# Two helices across the open sheet of a Halocatena marina ester cyclase

The surface at stake is one face of a β-sheet, lined with apolar and aromatic side chains, edged by charged residues and closed at one side by proline-rich loops and a short helical stretch. The target is the ester cyclase from Halocatena marina, and the binder is a 65-residue minibinder that lays two helices over that face.

Every structure and every binding outcome here was computed, not measured, so whether any of these designs really binds is unknown. A mutant replaced the template only when it was predicted to bind better.

Target sequence: MTSASNSADDNKAVVRRIPNEIMTEGVDTAIEEVFAADFVEHNPTLGEIHGPDGFRNRVYKPLRDAFSDLEVVIEELIAEDNRVVLRATIHGIHEGEFNDIEATGNTIEVPVMVIHRVEDGLVAERWVIFDALSMMQQLDVIPNPPDAT

Starting binder: SEKERERLKKLKFFQEAQKEILEEFEEKTKNKASVEELLELMKEFQKLQKIVFEFVKEYIEEQKQ

Structure prediction before any mutation:
Amino acid sequence: MTSASNSADDNKAVVRRIPNEIMTEGVDTAIEEVFAADFVEHNPTLGEIHGPDGFRNRVYKPLRDAFSDLEVVIEELIAEDNRVVLRATIHGIHEGEFNDIEATGNTIEVPVMVIHRVEDGLVAERWVIFDALSMMQQLDVIPNPPDAT
Amino acid sequence: SEKERERLKKLKFFQEAQKEILEEFEEKTKNKASVEELLELMKEFQKLQKIVFEFVKEYIEEQKQ
Repeated sequence: MTSASNSADDNKAVVRRIPNEIMTEGVDTAIEEVFAADFVEHNPTLGEIHGPDGFRNRVYKPLRDAFSDLEVVIEELIAEDNRVVLRATIHGIHEGEFNDIEATGNTIEVPVMVIHRVEDGLVAERWVIFDALSMMQQLDVIPNPPDAT
Repeated sequence: SEKERERLKKLKFFQEAQKEILEEFEEKTKNKASVEELLELMKEFQKLQKIVFEFVKEYIEEQKQ
């Protein structure tokens, strides 16, 4: 007997593929398997990102090309109805150009939070925040000022 | 210089504000807040991050001058 389609566990499973298979393992072909054709991401620094190709070209490739040993570690995964909340940490070594910043050799450890809307087993929408200021400080582009004066 | 001192104070303020937002999100996920509540918090955080990103851009450009 079939369980209900698009269960919380099913929704978690499809979302888990993003940090694990796509970003960490670099399985490019999983992008079309996971993201809906009409996918949209609301990203505060990049703006709106559309479709699997948008994700590939504006998120996936820039991070994979710039950071060696790229790893996105899941800290928390919460499913409710057709939405999945991911809290994760991005790790890597800055060994390629990223946003016009030449490789620094520095490591990064950056928190990221994403809320996904899942439709028919595909990720249709994402809302993203990540600690971009901390990332820039870790890359030595922005000063990390001392504690209170 | 006084200008550099003021820029560093503003940077520290944004650093602390973002830290508080991220800690609040982490706390709420650990306490299993509803996804609707987390989405509202996310949208408010995105507004702050846009402001911080603009400050960072200006900071970098001013250092070139």

In the starting model, the binder's Leu22, Phe25 and Met42 covered the sheet around the target's Val85, Met113, Ile115 and Ile129. Its Glu26 and Glu36 paired with the target's Arg87 and Arg83, while Leu11 and Tyr59 met the proline loop at Pro143.

## The loop edge and the sheet beside Trp127

The first mutant carried Phe14→His, Gln15→Asp, Lys30→Gly and Gln49→Asn. Following these substitutions, the modelled binder–target complex showed impaired binding, and the template stayed as it was. On helix 1, Gln15 had hydrogen-bonded to the target's Asn144; Asp15 instead sat near the target's Asp131, where like charges probably repel. On helix 2, Gln49 had bonded to the backbone of the target's Phe130 and packed on Pro44 and Ile129, and Asn49 kept only Pro44. His14 and Gly30 made no lasting contact. The four effects can't be separated.

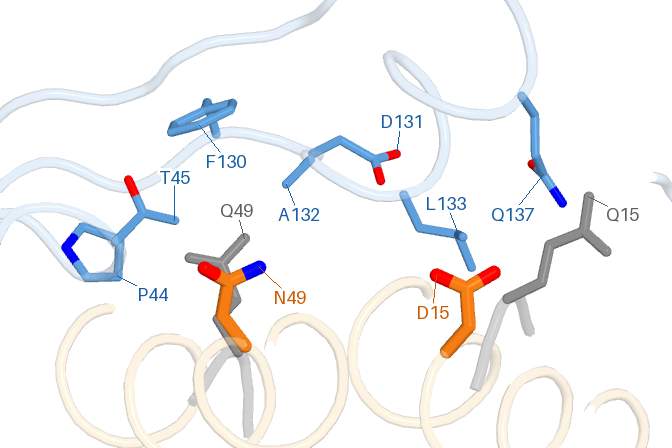
Binder Gln49→Asn and Gln15→Asp near target Pro44, Phe130, Asp131 and Leu133, with the old side chains gray, the new ones orange and the target's residues blue. Here and below, any dashes link polar atoms that lie close in one sampled model; a bond that most other predictions lack is treated as absent in the text.

The next mutant had one substitution, Lys43→Val on helix 2. Predicted affinity stayed about the same, and the template was kept. Lys43 had only grazed the target's Trp127, and Val43 had no steady partner, so there was little to lose.

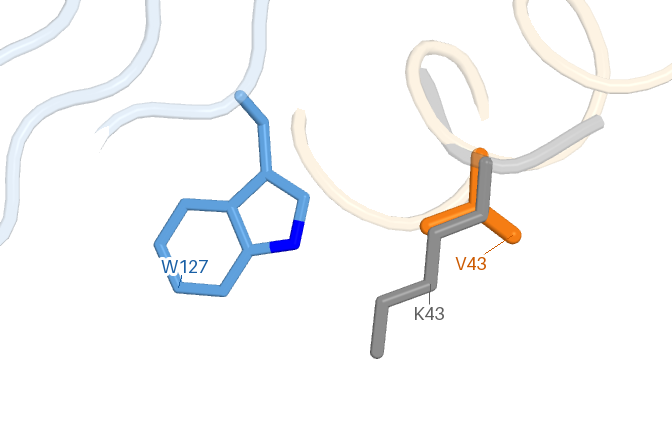
Binder Lys43→Val beside target Trp127.

Then came Lys12→Ile, Leu39→Phe and Phe53→Asn together. This variant was predicted to bind the target better, and it became the template. Ile12 gave up Lys12's salt bridge with the target's Asp147 and kept only Pro145. Phe39 stayed on the target's Ile115 and Trp127, where a larger aromatic side chain may fit well. Asn53 replaced Phe53's packing on the target's Thr45 with hydrogen bonds to Thr45 and to the backbone of Pro44. Which substitution helped is unresolved.

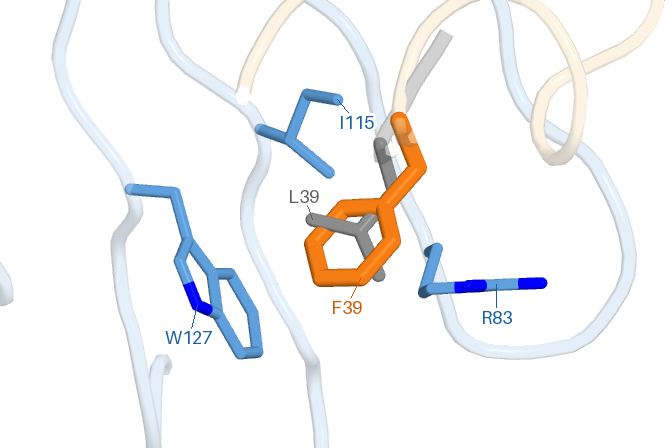
Binder Leu39→Phe with target Arg83, Ile115 and Trp127.

## The apolar center of the sheet

Phe25→Lys, in the middle of helix 1, was tested alone. The substitution strongly disfavored binding in the prediction, so the template held. Phe25 had packed on the target's Val85 and Met113; the model could not place Lys25 reliably. A likely reason is that a charged side chain is poorly suited to such apolar surroundings.

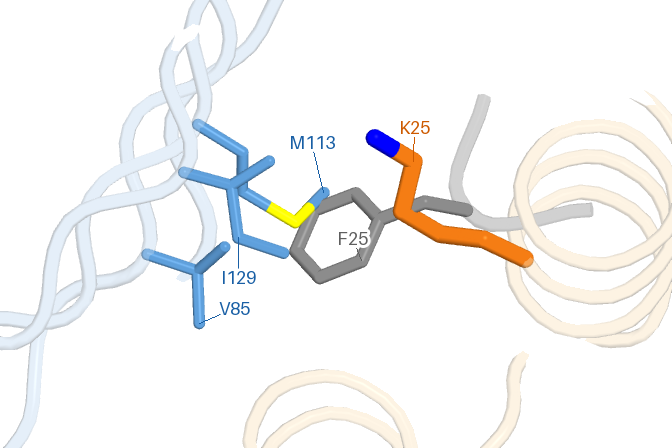
Binder Phe25→Lys with target Val85, Met113 and Ile129.

Phe45→Asp, on helix 2, was also a single substitution. The predicted outcome was a gain of affinity, and Asp45 entered the template. Both side chains packed on the target's Ile129. Elsewhere, Leu11 lost the target's Leu133 and Lys50 lost Pro44, while Gln46 picked up Ile129. These contacts don't explain the gain; they show only that an aromatic ring wasn't needed here.

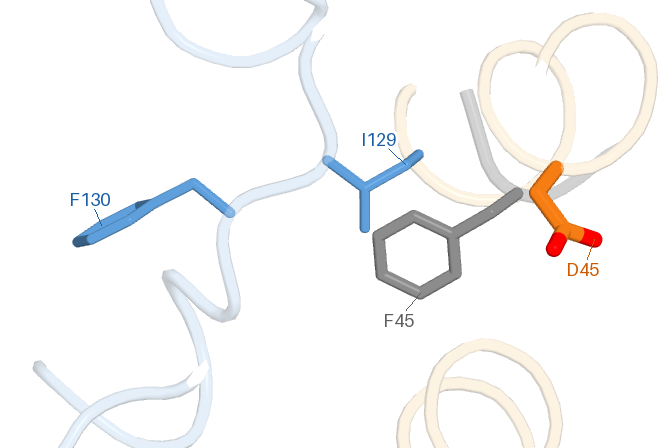
Binder Phe45→Asp with target Ile129 and Phe130.

A four-part mutant followed: Gln18→His, Glu26→Asp, Met42→Phe and Val52→Thr. It was predicted to bind the target much worse, and the template was unchanged. Asp26 kept the salt bridge with the target's Arg87, and Thr52 still packed on Leu133. Met42, though, had spanned the target's Met113, Val114 and Ile115 as well as Trp127, Val128 and Ile129. Phe42 left the first three and moved toward His42 and Pro44. The bulkier ring may fit less well, but His18, which just brushed the target's Asp131 and Leu133, could also have contributed.

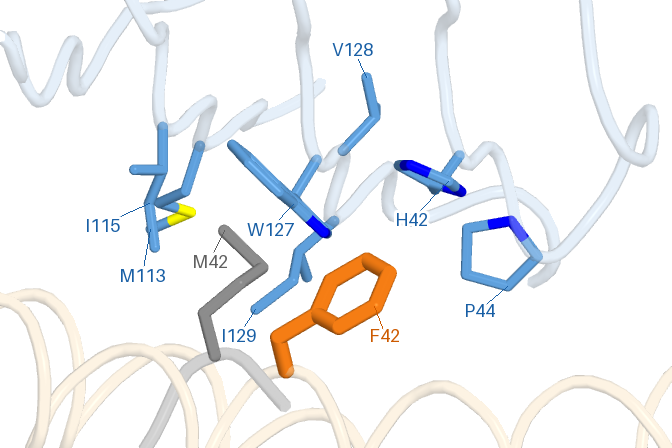
Binder Met42→Phe with target Met113, Ile115, Trp127 and Ile129.

## The Pro44 edge and the Glu80 strand

The next mutant combined Gln18→Lys, Ser34→Pro, Gln46→Lys and Gln49→Met. Predicted affinity went up, and all four joined the template. Lys18 packed on the target's Asp131, as Gln18 had, and added a hydrogen bond to the backbone of Phe130; its positive charge plausibly suits that acidic neighbor. Gln46 had bonded to the backbone of the target's His42 and Val128, whereas Lys46 merely skimmed Pro44. Met49 held Pro44 but not Ile129, and Pro34 stayed at the margin of Glu80, like Ser34. The gain belongs to the set.

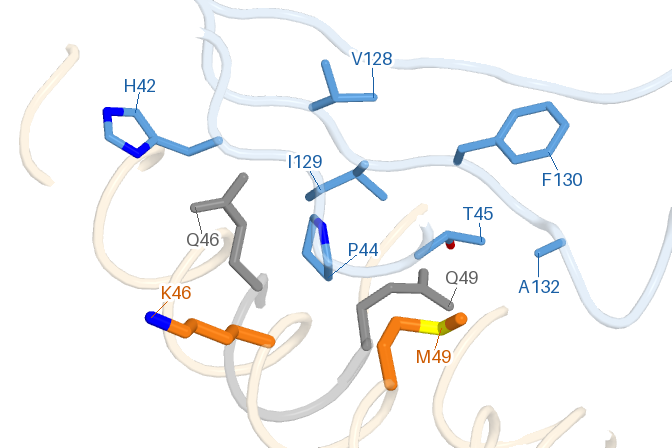
Binder Gln46→Lys and Gln49→Met with target His42, Pro44, Val128 and Ile129.

Val35→Glu, Met49→Lys and Val56→Ile were then combined. The complex showed severely impaired binding in the prediction, and the template remained. Val35, at the start of helix 2, had made a backbone hydrogen bond to the target's Glu80 and packed on Glu80, Arg83 and Ile115. Met49 had covered Pro44, and Val56 had covered Ile142. None of the three new side chains could be placed with confidence. Glu35 beside the target's Glu80 would probably suffer charge repulsion, though the others aren't cleared.

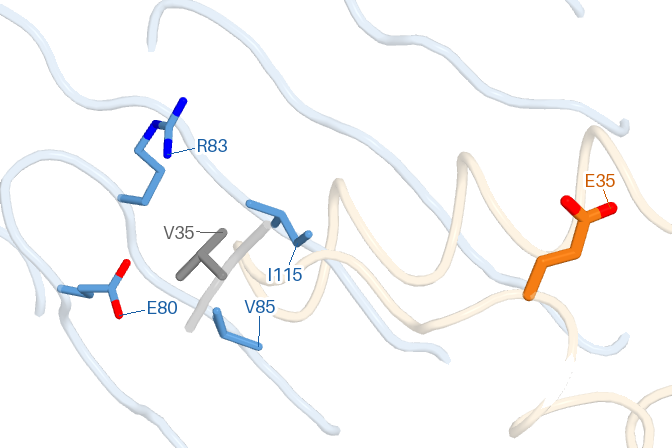
Binder Val35→Glu, laid onto the earlier design's pose, with target Glu80, Arg83, Val85 and Ile115.

Leu41→Phe on helix 2 was a lone substitution. It had a neutral influence on predicted binding and wasn't carried forward. Both side chains did no more than brush the target's Ile129, so the extra size probably found little to cover.

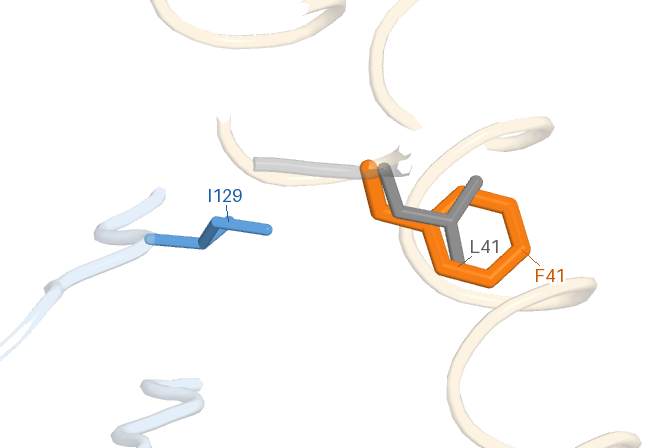
Binder Leu41→Phe with target Ile129.

Thr29→Ser, Pro34→Ser, Phe39→Leu and Asp45→Asn made up the next mutant. The predicted outcome was a loss of affinity, and the template stood. Ser29 kept the hydrogen bond to the target's Glu76 but lost Thr29's bond to and packing on Arg87, perhaps because it is smaller. Leu39 touched the same target residues as Phe39: Arg83, Ile115 and Trp127. Asn45 lost Ile129, and Ser34 changed little. The loss can't be assigned to one of them.

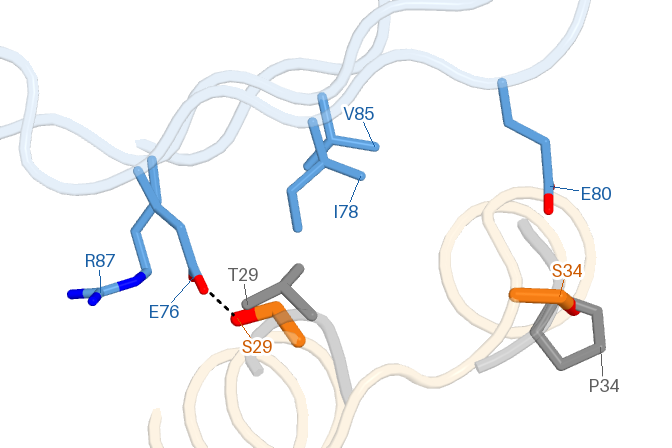
Binder Thr29→Ser and Pro34→Ser with target Glu76, Glu80 and Arg87.

## Helix 1 and the two rims

Leu22→Ala, on helix 1, stood alone. The variant was predicted to bind far worse, leaving the template in place. Leu22 had packed on the target's Pro111, Met113 and Asp131; Ala22 reached none of them steadily, and the whole binder shifted. Lys18 also lost its bond to the backbone of the target's Phe130. The missing apolar bulk is the likely cause.

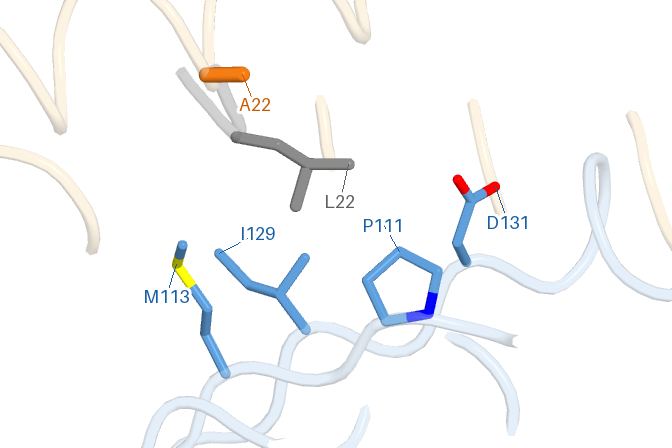
Binder Leu22→Ala with target Pro111, Met113, Ile129 and Asp131.

Leu8→Tyr, near the start of helix 1, was another single substitution. Predicted affinity stayed about the same, and Leu8 was retained. Tyr8 added the target's Pro146 to Pro145, but binder Glu36 lost its salt bridge with Arg83, which may have offset that.

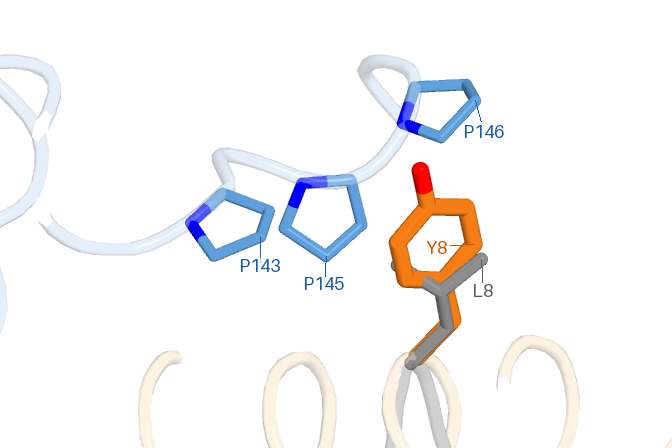
Binder Leu8→Tyr with target Pro143, Pro145 and Pro146.

Lys18→Ile, Lys30→Tyr, Val35→His and Met49→Tyr were made together. The set strongly disfavored binding in the prediction, and the template was unaltered. No new side chain had a dependable position, so contacts can't apportion blame. Ile18 does lack the charge that suited the target's Asp131, and His35 puts a more polar group where Val35 had packed.

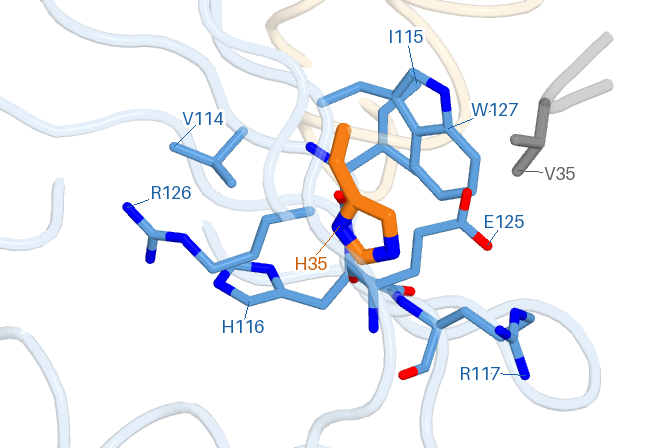
Binder Val35→His, laid onto the earlier design's pose, with target Ile115, Arg117, Glu125 and Trp127.

Next were Val35→Thr, Asp45→Tyr and Lys46→Arg. The modelled complex showed severely impaired binding, and the template was kept. Thr35 preserved the backbone hydrogen bond to the target's Glu80 and added another, but exchanged Ile115 for Val85. Tyr45 hardly met Ile129. Arg46 gained bonds to the backbone of the target's His42 and Val128 plus wide packing, yet the prediction fell. The local contacts don't explain so large a loss.

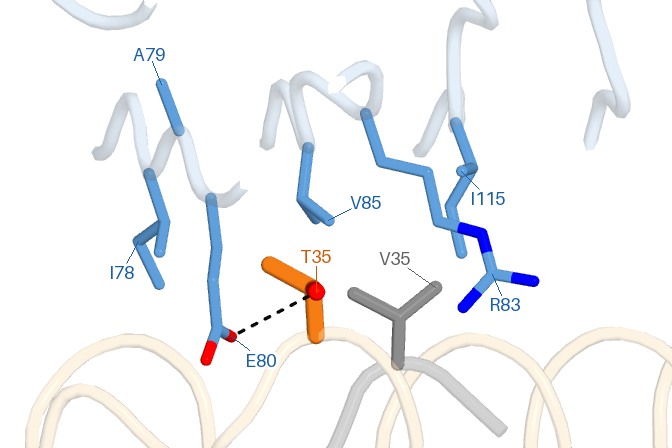
Binder Val35→Thr with target Glu80, Arg83, Val85 and Ile115.

Phe55→Met, late in helix 2, was tried alone. The variant was predicted to bind about as well, and Phe55 stayed. Phe55 had scarcely touched the target's Ile142 and Met55 had no lasting contact, which fits a position of minor importance.

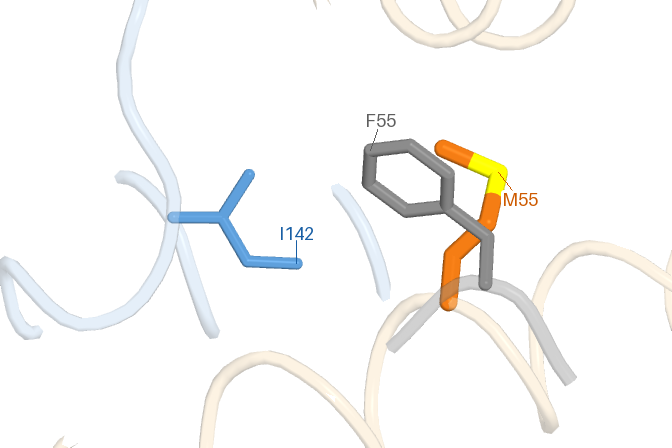
Binder Phe55→Met with target Ile142.

Gln15→Ser, Phe25→Tyr, Lys46→Asp and Ile60→Ala followed as a group. The predicted outcome was a loss of affinity, with no change to the template. Tyr25 kept the target's Val85, Met113 and Ile129 but lost Arg87. Ser15 lost the hydrogen bond to Asn144, Ala60 lost Val141, and Asp46 remained marginal at Pro44. Smaller side chains at 15 and 60 probably cost contact, but the shares are unknown.

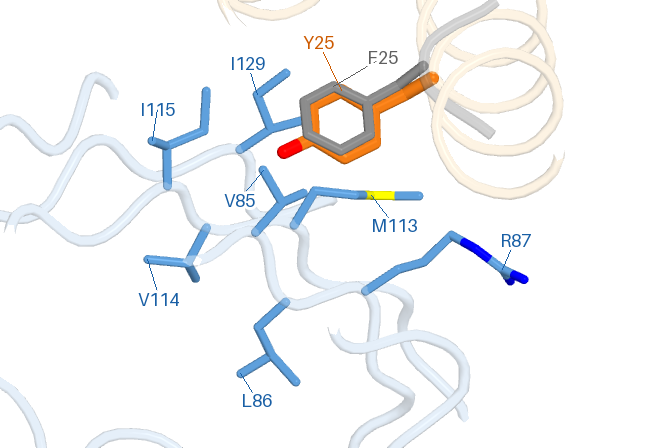
Binder Phe25→Tyr with target Val85, Arg87, Met113 and Ile129.

Glu26→Lys, Pro34→Trp and Glu36→Asp formed another mutant. It was predicted to bind the target worse, so the template stayed. Lys26 replaced a salt bridge with the target's Arg87 by a like-charge encounter, a plausible source of loss. Asp36 lost the salt bridge with Arg83, while Trp34 packed more fully on Glu80. The three remain entangled.

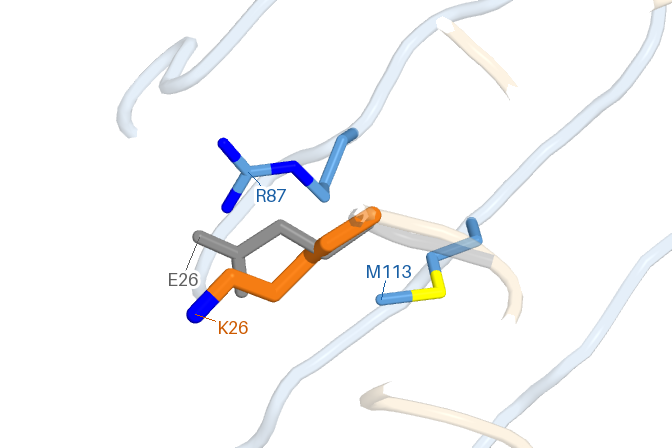
Binder Glu26→Lys with target Arg87 and Met113.

## The final design

The overall best was the template formed by the Gln18→Lys, Ser34→Pro, Gln46→Lys and Gln49→Met mutant, which also carried Lys12→Ile, Leu39→Phe, Phe53→Asn and Phe45→Asp. It was predicted to bind far better than the start.

Final binder: SEKERERLKKLIFFQEAKKEILEEFEEKTKNKAPVEELFELMKEDKKLMKIVNEFVKEYIEEQKQ

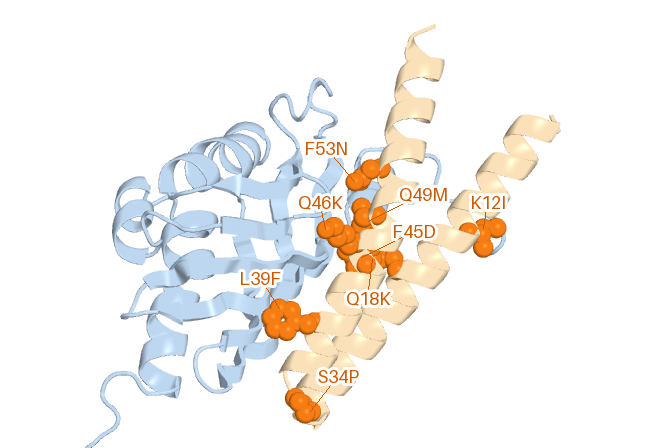
The whole final complex, with the target pale blue, the binder pale orange and the side chains that differ from the start shown as orange spheres.

## What this target wants from a binder

The predictions favor an apolar center above all. Leu22 and Phe25 have the clearest support, since Ala22 and Lys25 each brought a large predicted loss alone. Tyr25 kept most of the packing, but its mutant still lost ground. Met42 and Val35 look worth keeping: every replacement tried there came in a mutant with a large predicted loss, though always with company.

Around that center, charge should complement the target: an acid at 26 for Arg87, probably Glu36 for Arg83, and Lys18 near Asp131. At the edges, the best design used Phe39 by Trp127, Met49 on Pro44 and Asn53 at the loop, but these arrived in groups. Asp45 earned its place alone, for reasons the contacts don't reveal.

Positions 8, 41, 43 and 55 tolerated their single substitutions and offer room for other needs. What the predictions advise against is charge or lost bulk in the apolar center, and like charges facing Arg87 or, more tentatively, Glu80 and Asp131. Added contacts alone are no guarantee, as the Arg46 mutant showed.